The starting design is a 122-residue nanobody, modelled with its CDR3 loop lying along a strand of the target, a fibronectin type-III domain-containing protein.

Target sequence: MPAPDLEIVAGTTFGFEVTWEDGSGTQTPIDISGCAVRFQVRTGTDKLLVDCSTENGCIEVTDPATGIIAVQVKPEQTRGHYPSQWEGADYELRVYFPSGDVYSILRGRAKLLRGAIHD

Starting nanobody: QVQLVESGGGSVQAGGSLRLSCAASGSTYSPYNMGWYRQAPGKQRELVAAIFDNGSADYADFVKGRFTISRDNAKNTVYLQMNSLKPEDTAVYYCKAIYIEVGSSIHLYNYWGQGTQVTVSS

Structure prediction before any mutation:
Amino acid sequence: MPAPDLEIVAGTTFGFEVTWEDGSGTQTPIDISGCAVRFQVRTGTDKLLVDCSTENGCIEVTDPATGIIAVQVKPEQTRGHYPSQWEGADYELRVYFPSGDVYSILRGRAKLLRGAIHD
Amino acid sequence: QVQLVESGGGSVQAGGSLRLSCAASGSTYSPYNMGWYRQAPGKQRELVAAIFDNGSADYADFVKGRFTISRDNAKNTVYLQMNSLKPEDTAVYYCKAIYIEVGSSIHLYNYWGQGTQVTVSS
Repeated sequence: MPAPDLEIVAGTTFGFEVTWEDGSGTQTPIDISGCAVRFQVRTGTDKLLVDCSTENGCIEVTDPATGIIAVQVKPEQTRGHYPSQWEGADYELRVYFPSGDVYSILRGRAKLLRGAIHD
Repeated sequence: QVQLVESGGGSVQAGGSLRLSCAASGSTYSPYNMGWYRQAPGKQRELVAAIFDNGSADYADFVKGRFTISRDNAKNTVYLQMNSLKPEDTAVYYCKAIYIEVGSSIHLYNYWGQGTQVTVSS
């Protein structure tokens, strides 16, 4: 299946979970103990729009042995943004292993929506 | 069950070329990402190249300019054209496929091939 589009309403909490597993017969989670995780959204011109990581508290690995990665984009990361700023925007999720290995495990399109509420 | 079958490995002199192929089967879905990793004796498995379903490709720094990854989405097959081979390219090359399922969360599943030996003699 293709990676999902992420549609983020500006100034809101936006979250999603990713599980990462070995696809063998019993499906074994990838052990991400000690890993750092980073989620970014960038425009086609490489402008950074969202920066989430395990270090800044926007990403939680709640049970590293089960491979569950919870990403929560905070309201302040998108507050004041408007859809034209996000033209051609893509997201990426990377996992950084203690070994030094870095894996780009998920990429897709990101879109910004504005809600009816203007505060 | 998803199965990955590699082919095209073998022995070659330094400066030579090889073309690796890997075909994915056993799923009603196409792979989201396919790629090649390699492992020399006593070393950790490392990325060589990977390609997404949209044709976007990543290369490890050590292989840029010498190797080209491509895929045939109709056949769920990935290819690695390896040119200007060096003795340090000697390793077992593993095909990897990533499948994605989207439900209440996003599920990523890795599958690995059995590996194909590449040996480059000086």

Every structure and binding outcome here is computed, with nothing measured. Numbering runs sequentially along each chain, not by an antibody scheme.

Binder Ile106, Leu108 and Asn110 form backbone hydrogen bonds with the target stretch from Glu17 to Gly23, much like an added strand. Nearby, binder Tyr32 in CDR1 rests against target Ala3 and Leu106, and framework Tyr37 meets target Tyr103. In CDR2, Phe52 lies against target Arg107, which forms a salt bridge with binder Asp58. Each variant is compared with the parent, the best design so far.

## Ser105Thr

What does an extra methyl group do at this CDR3 position?

Prediction: Ser105Thr is level with the parent by the score. Serine touches target Glu17, and threonine also reaches Val18, without evident benefit.

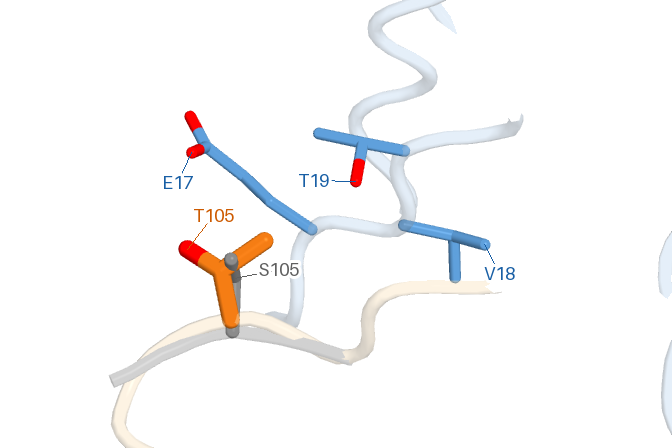
Ser105Thr, with the old side chain in gray, the new in orange, and target Glu17, Val18 and Thr19 in blue. In every panel, a dashed line is a polar contact in that particular model; a bond that most other predictions lack is treated as absent in the text.

## Tyr111Asp

How does a small acid compare with a ring late in CDR3?

Prediction: Tyr111Asp leaves predicted affinity about the same. Aspartate keeps the contact with target Gly23 and adds a hydrogen bond to the Ser24 backbone, so the ring seems dispensable beside this loop.

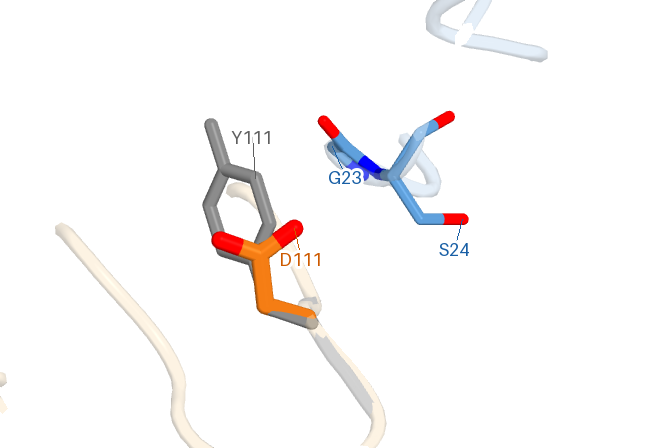
Tyr111Asp beside target Gly23 and Ser24.

## Ile100Phe

What happens when this CDR3 isoleucine becomes aromatic?

Prediction: With Ile100Phe, predicted affinity falls sharply. Isoleucine sits against target Ala3, whereas the variant cannot be placed reliably. A rigid ring may be too bulky here.

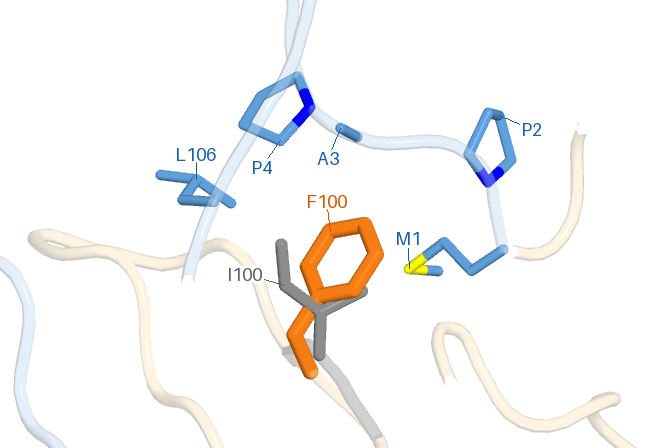
Ile100Phe with target Met1 to Pro4 and Leu106.

## Tyr109Ser

What if this CDR3 residue keeps a hydroxyl but has no ring?

Prediction: Tyr109Ser is comparable to the parent by the score. Tyrosine lies across target Glu21, Gly23 and Gln27, while serine hydrogen-bonds to Glu21. That bond may offset the lost surface, or the ring may contribute little.

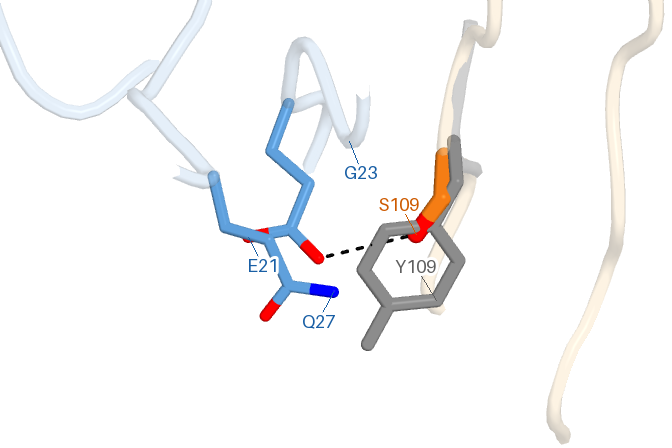
Tyr109Ser near target Glu21, Gly23 and Gln27.

## Ile100Met

How does a flexible, unbranched side chain fare at binder position 100?

Prediction: Predicted affinity holds steady with Ile100Met. Methionine retains the contact with target Ala3 and extends to Leu106. It may bend into a space that phenylalanine cannot fit.

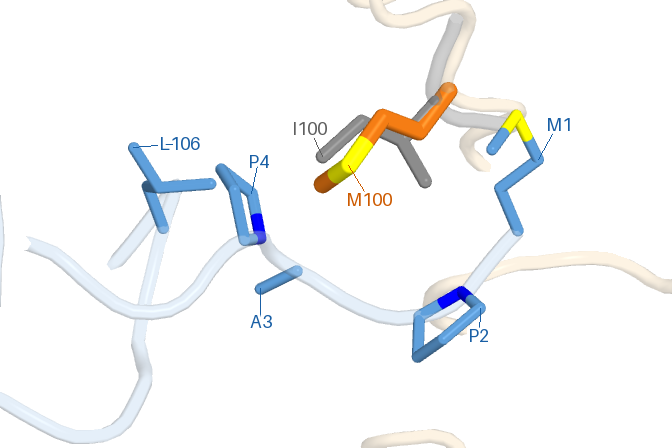
Ile100Met with target Met1 to Pro4 and Leu106.

## Ile106Ser

What follows from making a strand-pairing CDR3 residue small and polar?

Prediction: Ile106Ser is inferior by the score. The backbone bonds to target Glu17 and Thr19 survive, but isoleucine's contacts with Pro4, Val18 and Leu106 vanish, as does binder His107's hydrogen bond to target Thr19. Covering this hydrophobic patch appears to matter beyond the pairing itself.

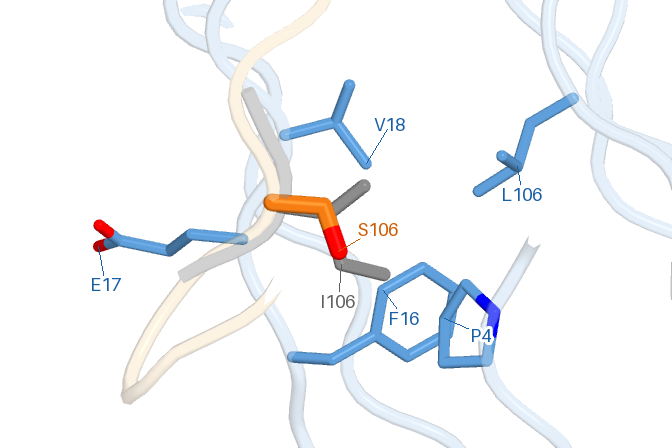
Ile106Ser among target Pro4, Phe16, Glu17, Val18 and Leu106.

## Leu108Asp

What does a negative charge do farther along the paired strand?

Prediction: Leu108Asp makes little difference to predicted affinity. Aspartate preserves the backbone bonds to target Thr19 and Glu21 and still touches Trp20 and Ile105, though not Val18. Binder His107 switches its hydrogen bond from target Thr19 to Glu21, and binder Asn110 gains one to the Glu21 backbone. Binder Tyr32 and Ile100 lose contact with target Leu106 and Ala3, respectively. These gains and losses may cancel.

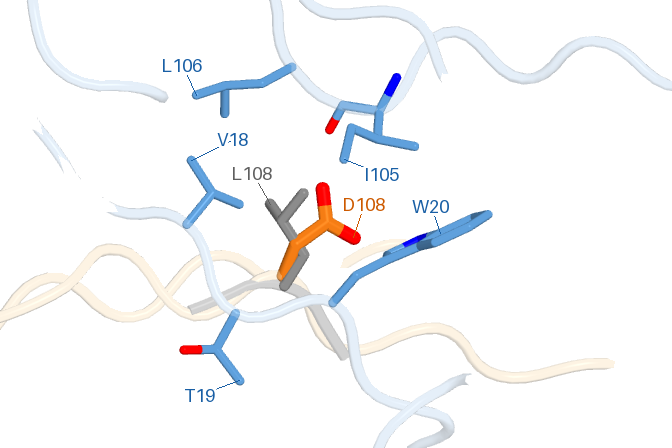
Leu108Asp beside target Val18, Thr19, Trp20, Ile105 and Leu106.

## Leu108Arg

And what does a positive charge do in the same place?

Prediction: Leu108Arg is far inferior by the score. Leucine nestles among target Val18, Trp20 and Ile105, but arginine yields no dependable model of the complex. Since aspartate is tolerated, length or positive charge is a likelier cause than polarity alone.

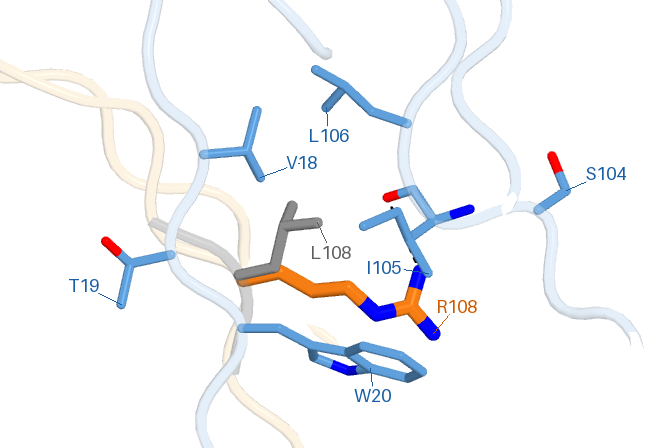
Leu108Arg with target Val18 to Trp20 and Ser104 to Leu106.

## Tyr29Ile

How does a branched aliphatic side chain compare with this CDR1 tyrosine?

Prediction: Tyr29Ile lowers predicted affinity. Tyrosine touches only target Met1, and the variant's placement is uncertain, so the contacts do little to explain the drop.

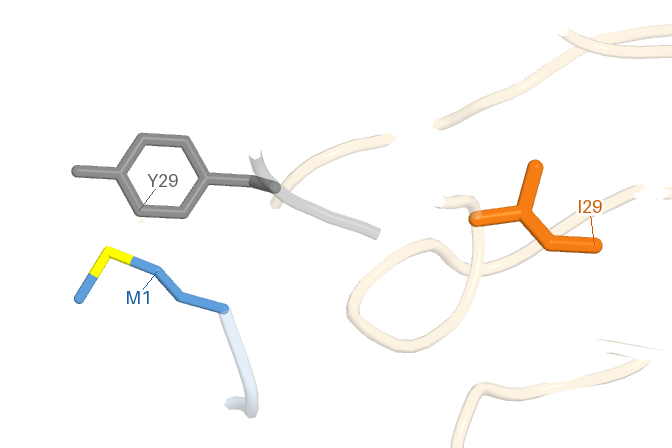
Tyr29Ile near target Met1, with the variant superimposed on the parent's pose.

## Phe52Trp

What comes of a larger ring in CDR2?

Prediction: Predicted affinity rises with Phe52Trp, and this variant becomes the parent. Tryptophan keeps the contact with target Arg107 and adds Ser104. Binder Leu108 now reaches target Leu106 and binder Asn110 reaches target Ile30, although binder His107 loses its bond to target Thr19. The broader ring probably covers this strand more fully, and aromatic faces generally suit arginine.

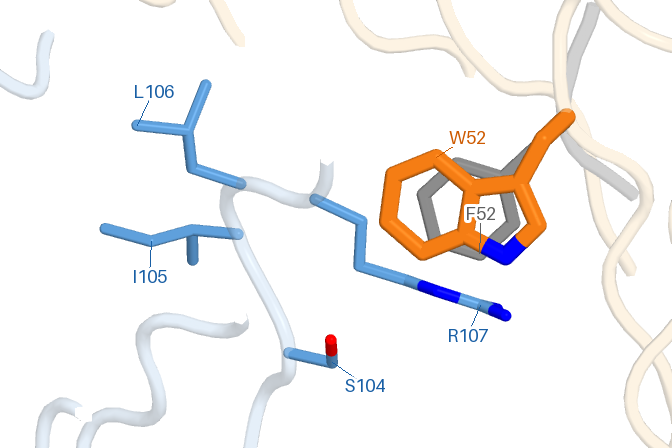
Phe52Trp against target Ser104 to Arg107.

## Ile100Leu

Does the location of the side chain's branch matter at binder position 100?

Prediction: Ile100Leu roughly ties with the parent by the score. Both residues touch target Met1 and Ala3, and leucine's added backbone bond to Met1 brings no clear advantage. The aliphatic residues tried here seem interchangeable.

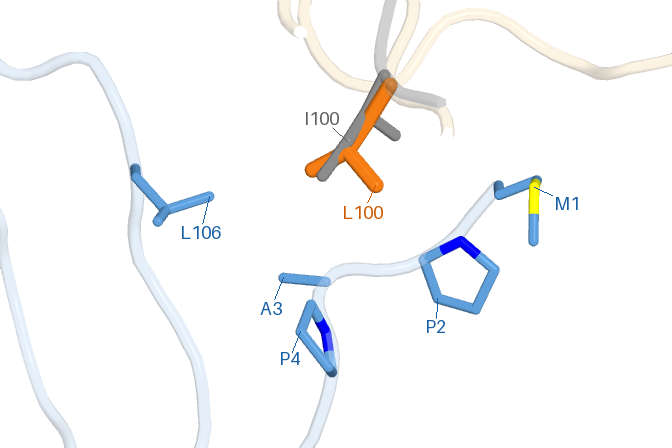
Ile100Leu with target Met1 to Pro4 and Leu106.

## Ser105Arg

What happens when a long, basic side chain faces target Glu17?

Prediction: Ser105Arg is superior by the score and is carried forward with Phe52Trp. Where serine only touches Glu17, arginine adds a salt bridge, and binder His107 regains its bond to target Thr19. As threonine makes no difference here, charge pairing is the likely benefit.

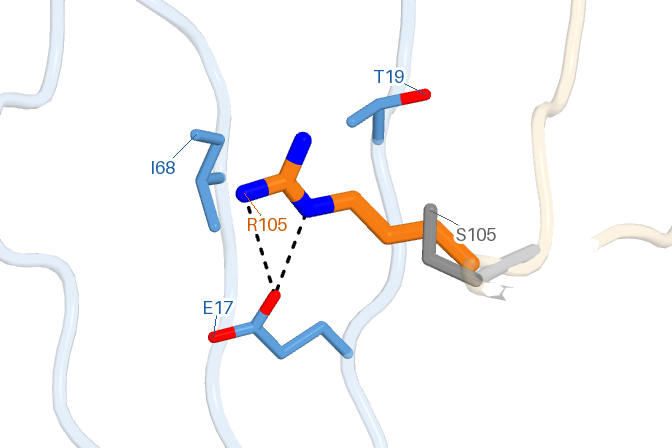
Ser105Arg near target Glu17, Thr19 and Ile68.

## Ile106Val

What is the effect of one carbon fewer at binder position 106?

Prediction: Predicted affinity is essentially unchanged by Ile106Val. Valine maintains the backbone pairing and the contacts with target Pro4 and Leu106, and also touches Val18. Set beside serine, this suggests that hydrophobic character counts for more than exact size.

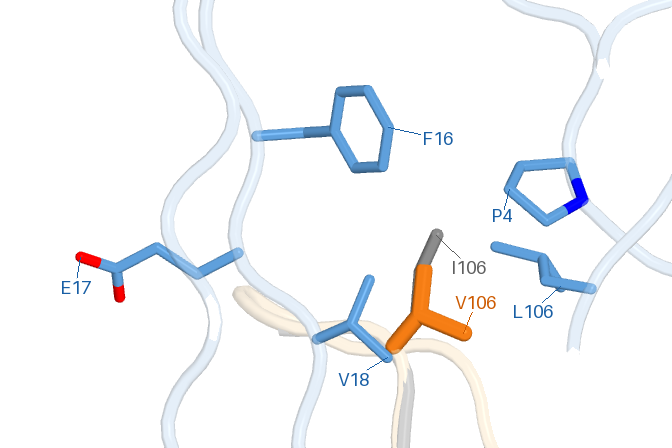
Ile106Val among target Pro4, Phe16, Glu17, Val18 and Leu106.

## Trp52Tyr

How does tyrosine compare with tryptophan in CDR2?

Prediction: With Trp52Tyr, predicted affinity falls. In the current parent, tryptophan spans target Ser104, Ile105, Leu106 and Arg107. Tyrosine meets only Arg107, albeit with a hydrogen bond, and contacts shift around target Met1 and Gly23. Broad coverage again appears to be what this site rewards.

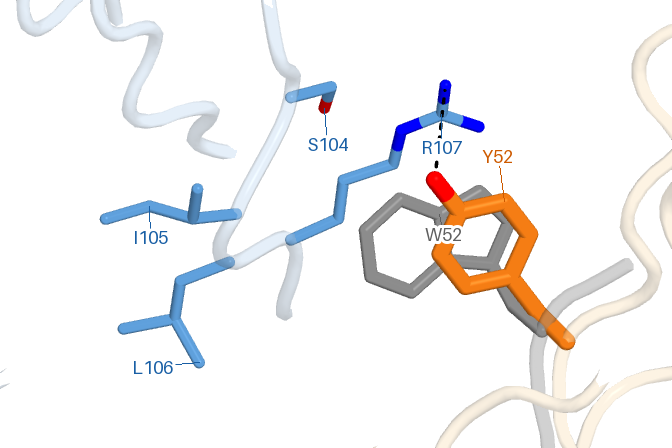
Trp52Tyr against target Ser104 to Arg107.

## Tyr32Arg

What does arginine do in place of this CDR1 ring?

Prediction: Tyr32Arg proves inferior by the score. Arginine touches target Pro2 and Ala3 but lacks tyrosine's contact with Leu106 and its hydrogen bond to the Arg107 backbone. New contacts from other binder residues to target Met1 and Gly23 apparently do not compensate.

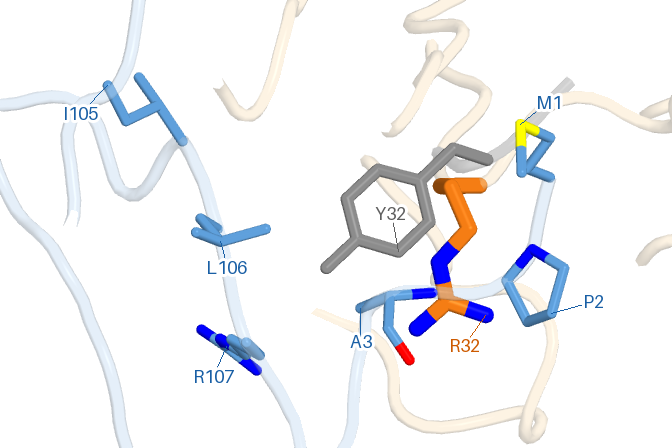
Tyr32Arg with target Met1 to Ala3 and Ile105 to Arg107.

## Arg105Lys

Does it matter which basic residue occupies binder position 105?

Prediction: Arg105Lys is on a par with the parent by the score, so arginine stays. Lysine likewise lies against target Glu17 and forms the salt bridge, supporting the idea that positive charge is the useful feature.

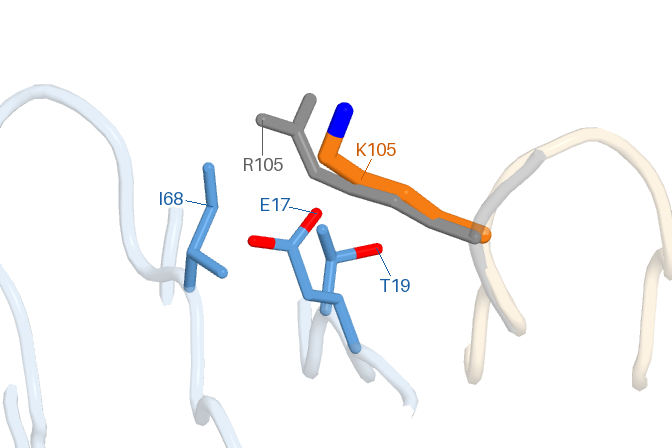
Arg105Lys near target Glu17, Thr19 and Ile68.

## Asn110Asp

What if this CDR3 amide becomes an acid of similar shape?

Prediction: Asn110Asp raises predicted affinity and joins the parent. Both residues hydrogen-bond to target Trp20, touch Trp20 and Ile30, and pair with the backbone at Glu21 and Gly23. The unchanged contacts do not explain the gain, though a carboxylate might accept a stronger hydrogen bond from tryptophan.

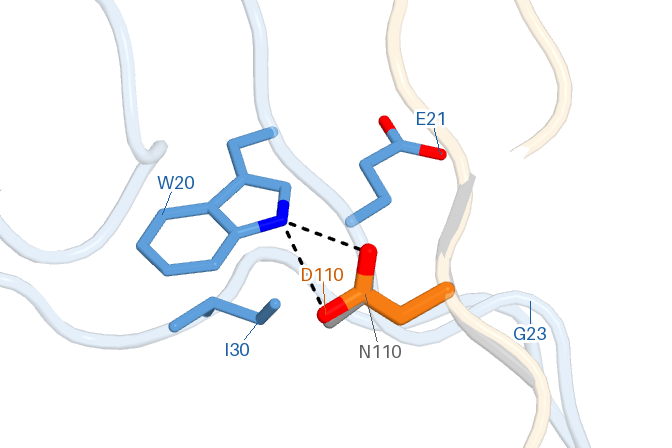
Asn110Asp beside target Trp20, Glu21, Gly23 and Ile30.

## Tyr32Trp

How does a larger aromatic side chain fare at binder position 32?

Prediction: By the score, Tyr32Trp is inferior to the parent. Tryptophan keeps target Ala3 and Leu106 and adds Ile105, but loses the hydrogen bond to the Arg107 backbone. Binder Trp52 also loses contact with target Ile105 and Leu106, suggesting that the rings compete for one surface.

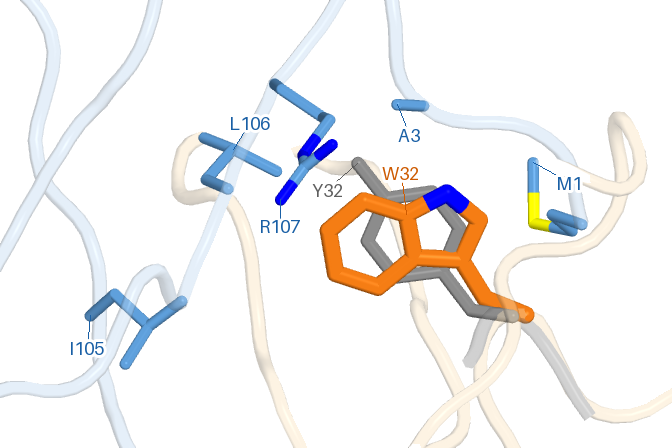
Tyr32Trp with target Met1, Ala3 and Ile105 to Arg107.

## What the target wants

The best design is Phe52Trp/Ser105Arg/Asn110Asp. It is far superior to the start by the score, and its interface is predicted with moderate confidence.

Final nanobody: QVQLVESGGGSVQAGGSLRLSCAASGSTYSPYNMGWYRQAPGKQRELVAAIWDNGSADYADFVKGRFTISRDNAKNTVYLQMNSLKPEDTAVYYCKAIYIEVGSRIHLYDYWGQGTQVTVSS

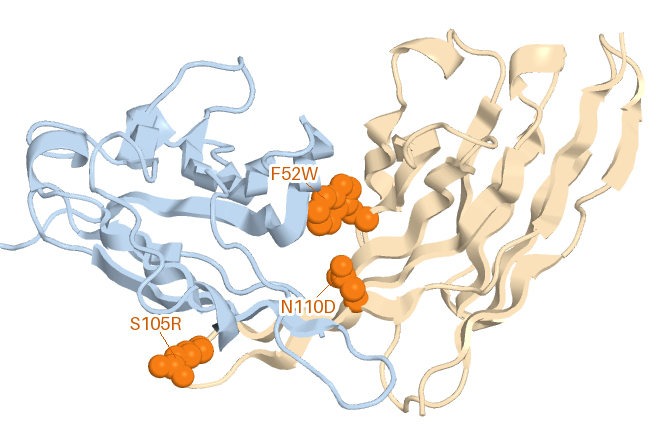
The whole complex, with the target pale blue, the binder pale orange and the Phe52Trp/Ser105Arg/Asn110Asp side chains as orange spheres.

The predictions favor a binder whose CDR3 backbone pairs with the target from Glu17 to Gly23. Along that loop, they favor arginine or lysine at 105 opposite target Glu17, isoleucine or valine at 106 over the hydrophobic patch, and aspartate at 110 beside target Trp20. On the target strand around Arg107, they favor broad coverage from binder Trp52, together with binder Tyr32, which combines hydrophobic contact with a hydrogen bond to the target backbone.

Binder positions 109 and 111 tolerate the smaller polar residues tried, 108 accepts leucine or aspartate, and 100 accepts isoleucine, leucine or methionine. The predictions argue most strongly against phenylalanine at 100 and arginine at 108, and also against serine at 106, isoleucine at 29, tyrosine at 52, and arginine or tryptophan at 32.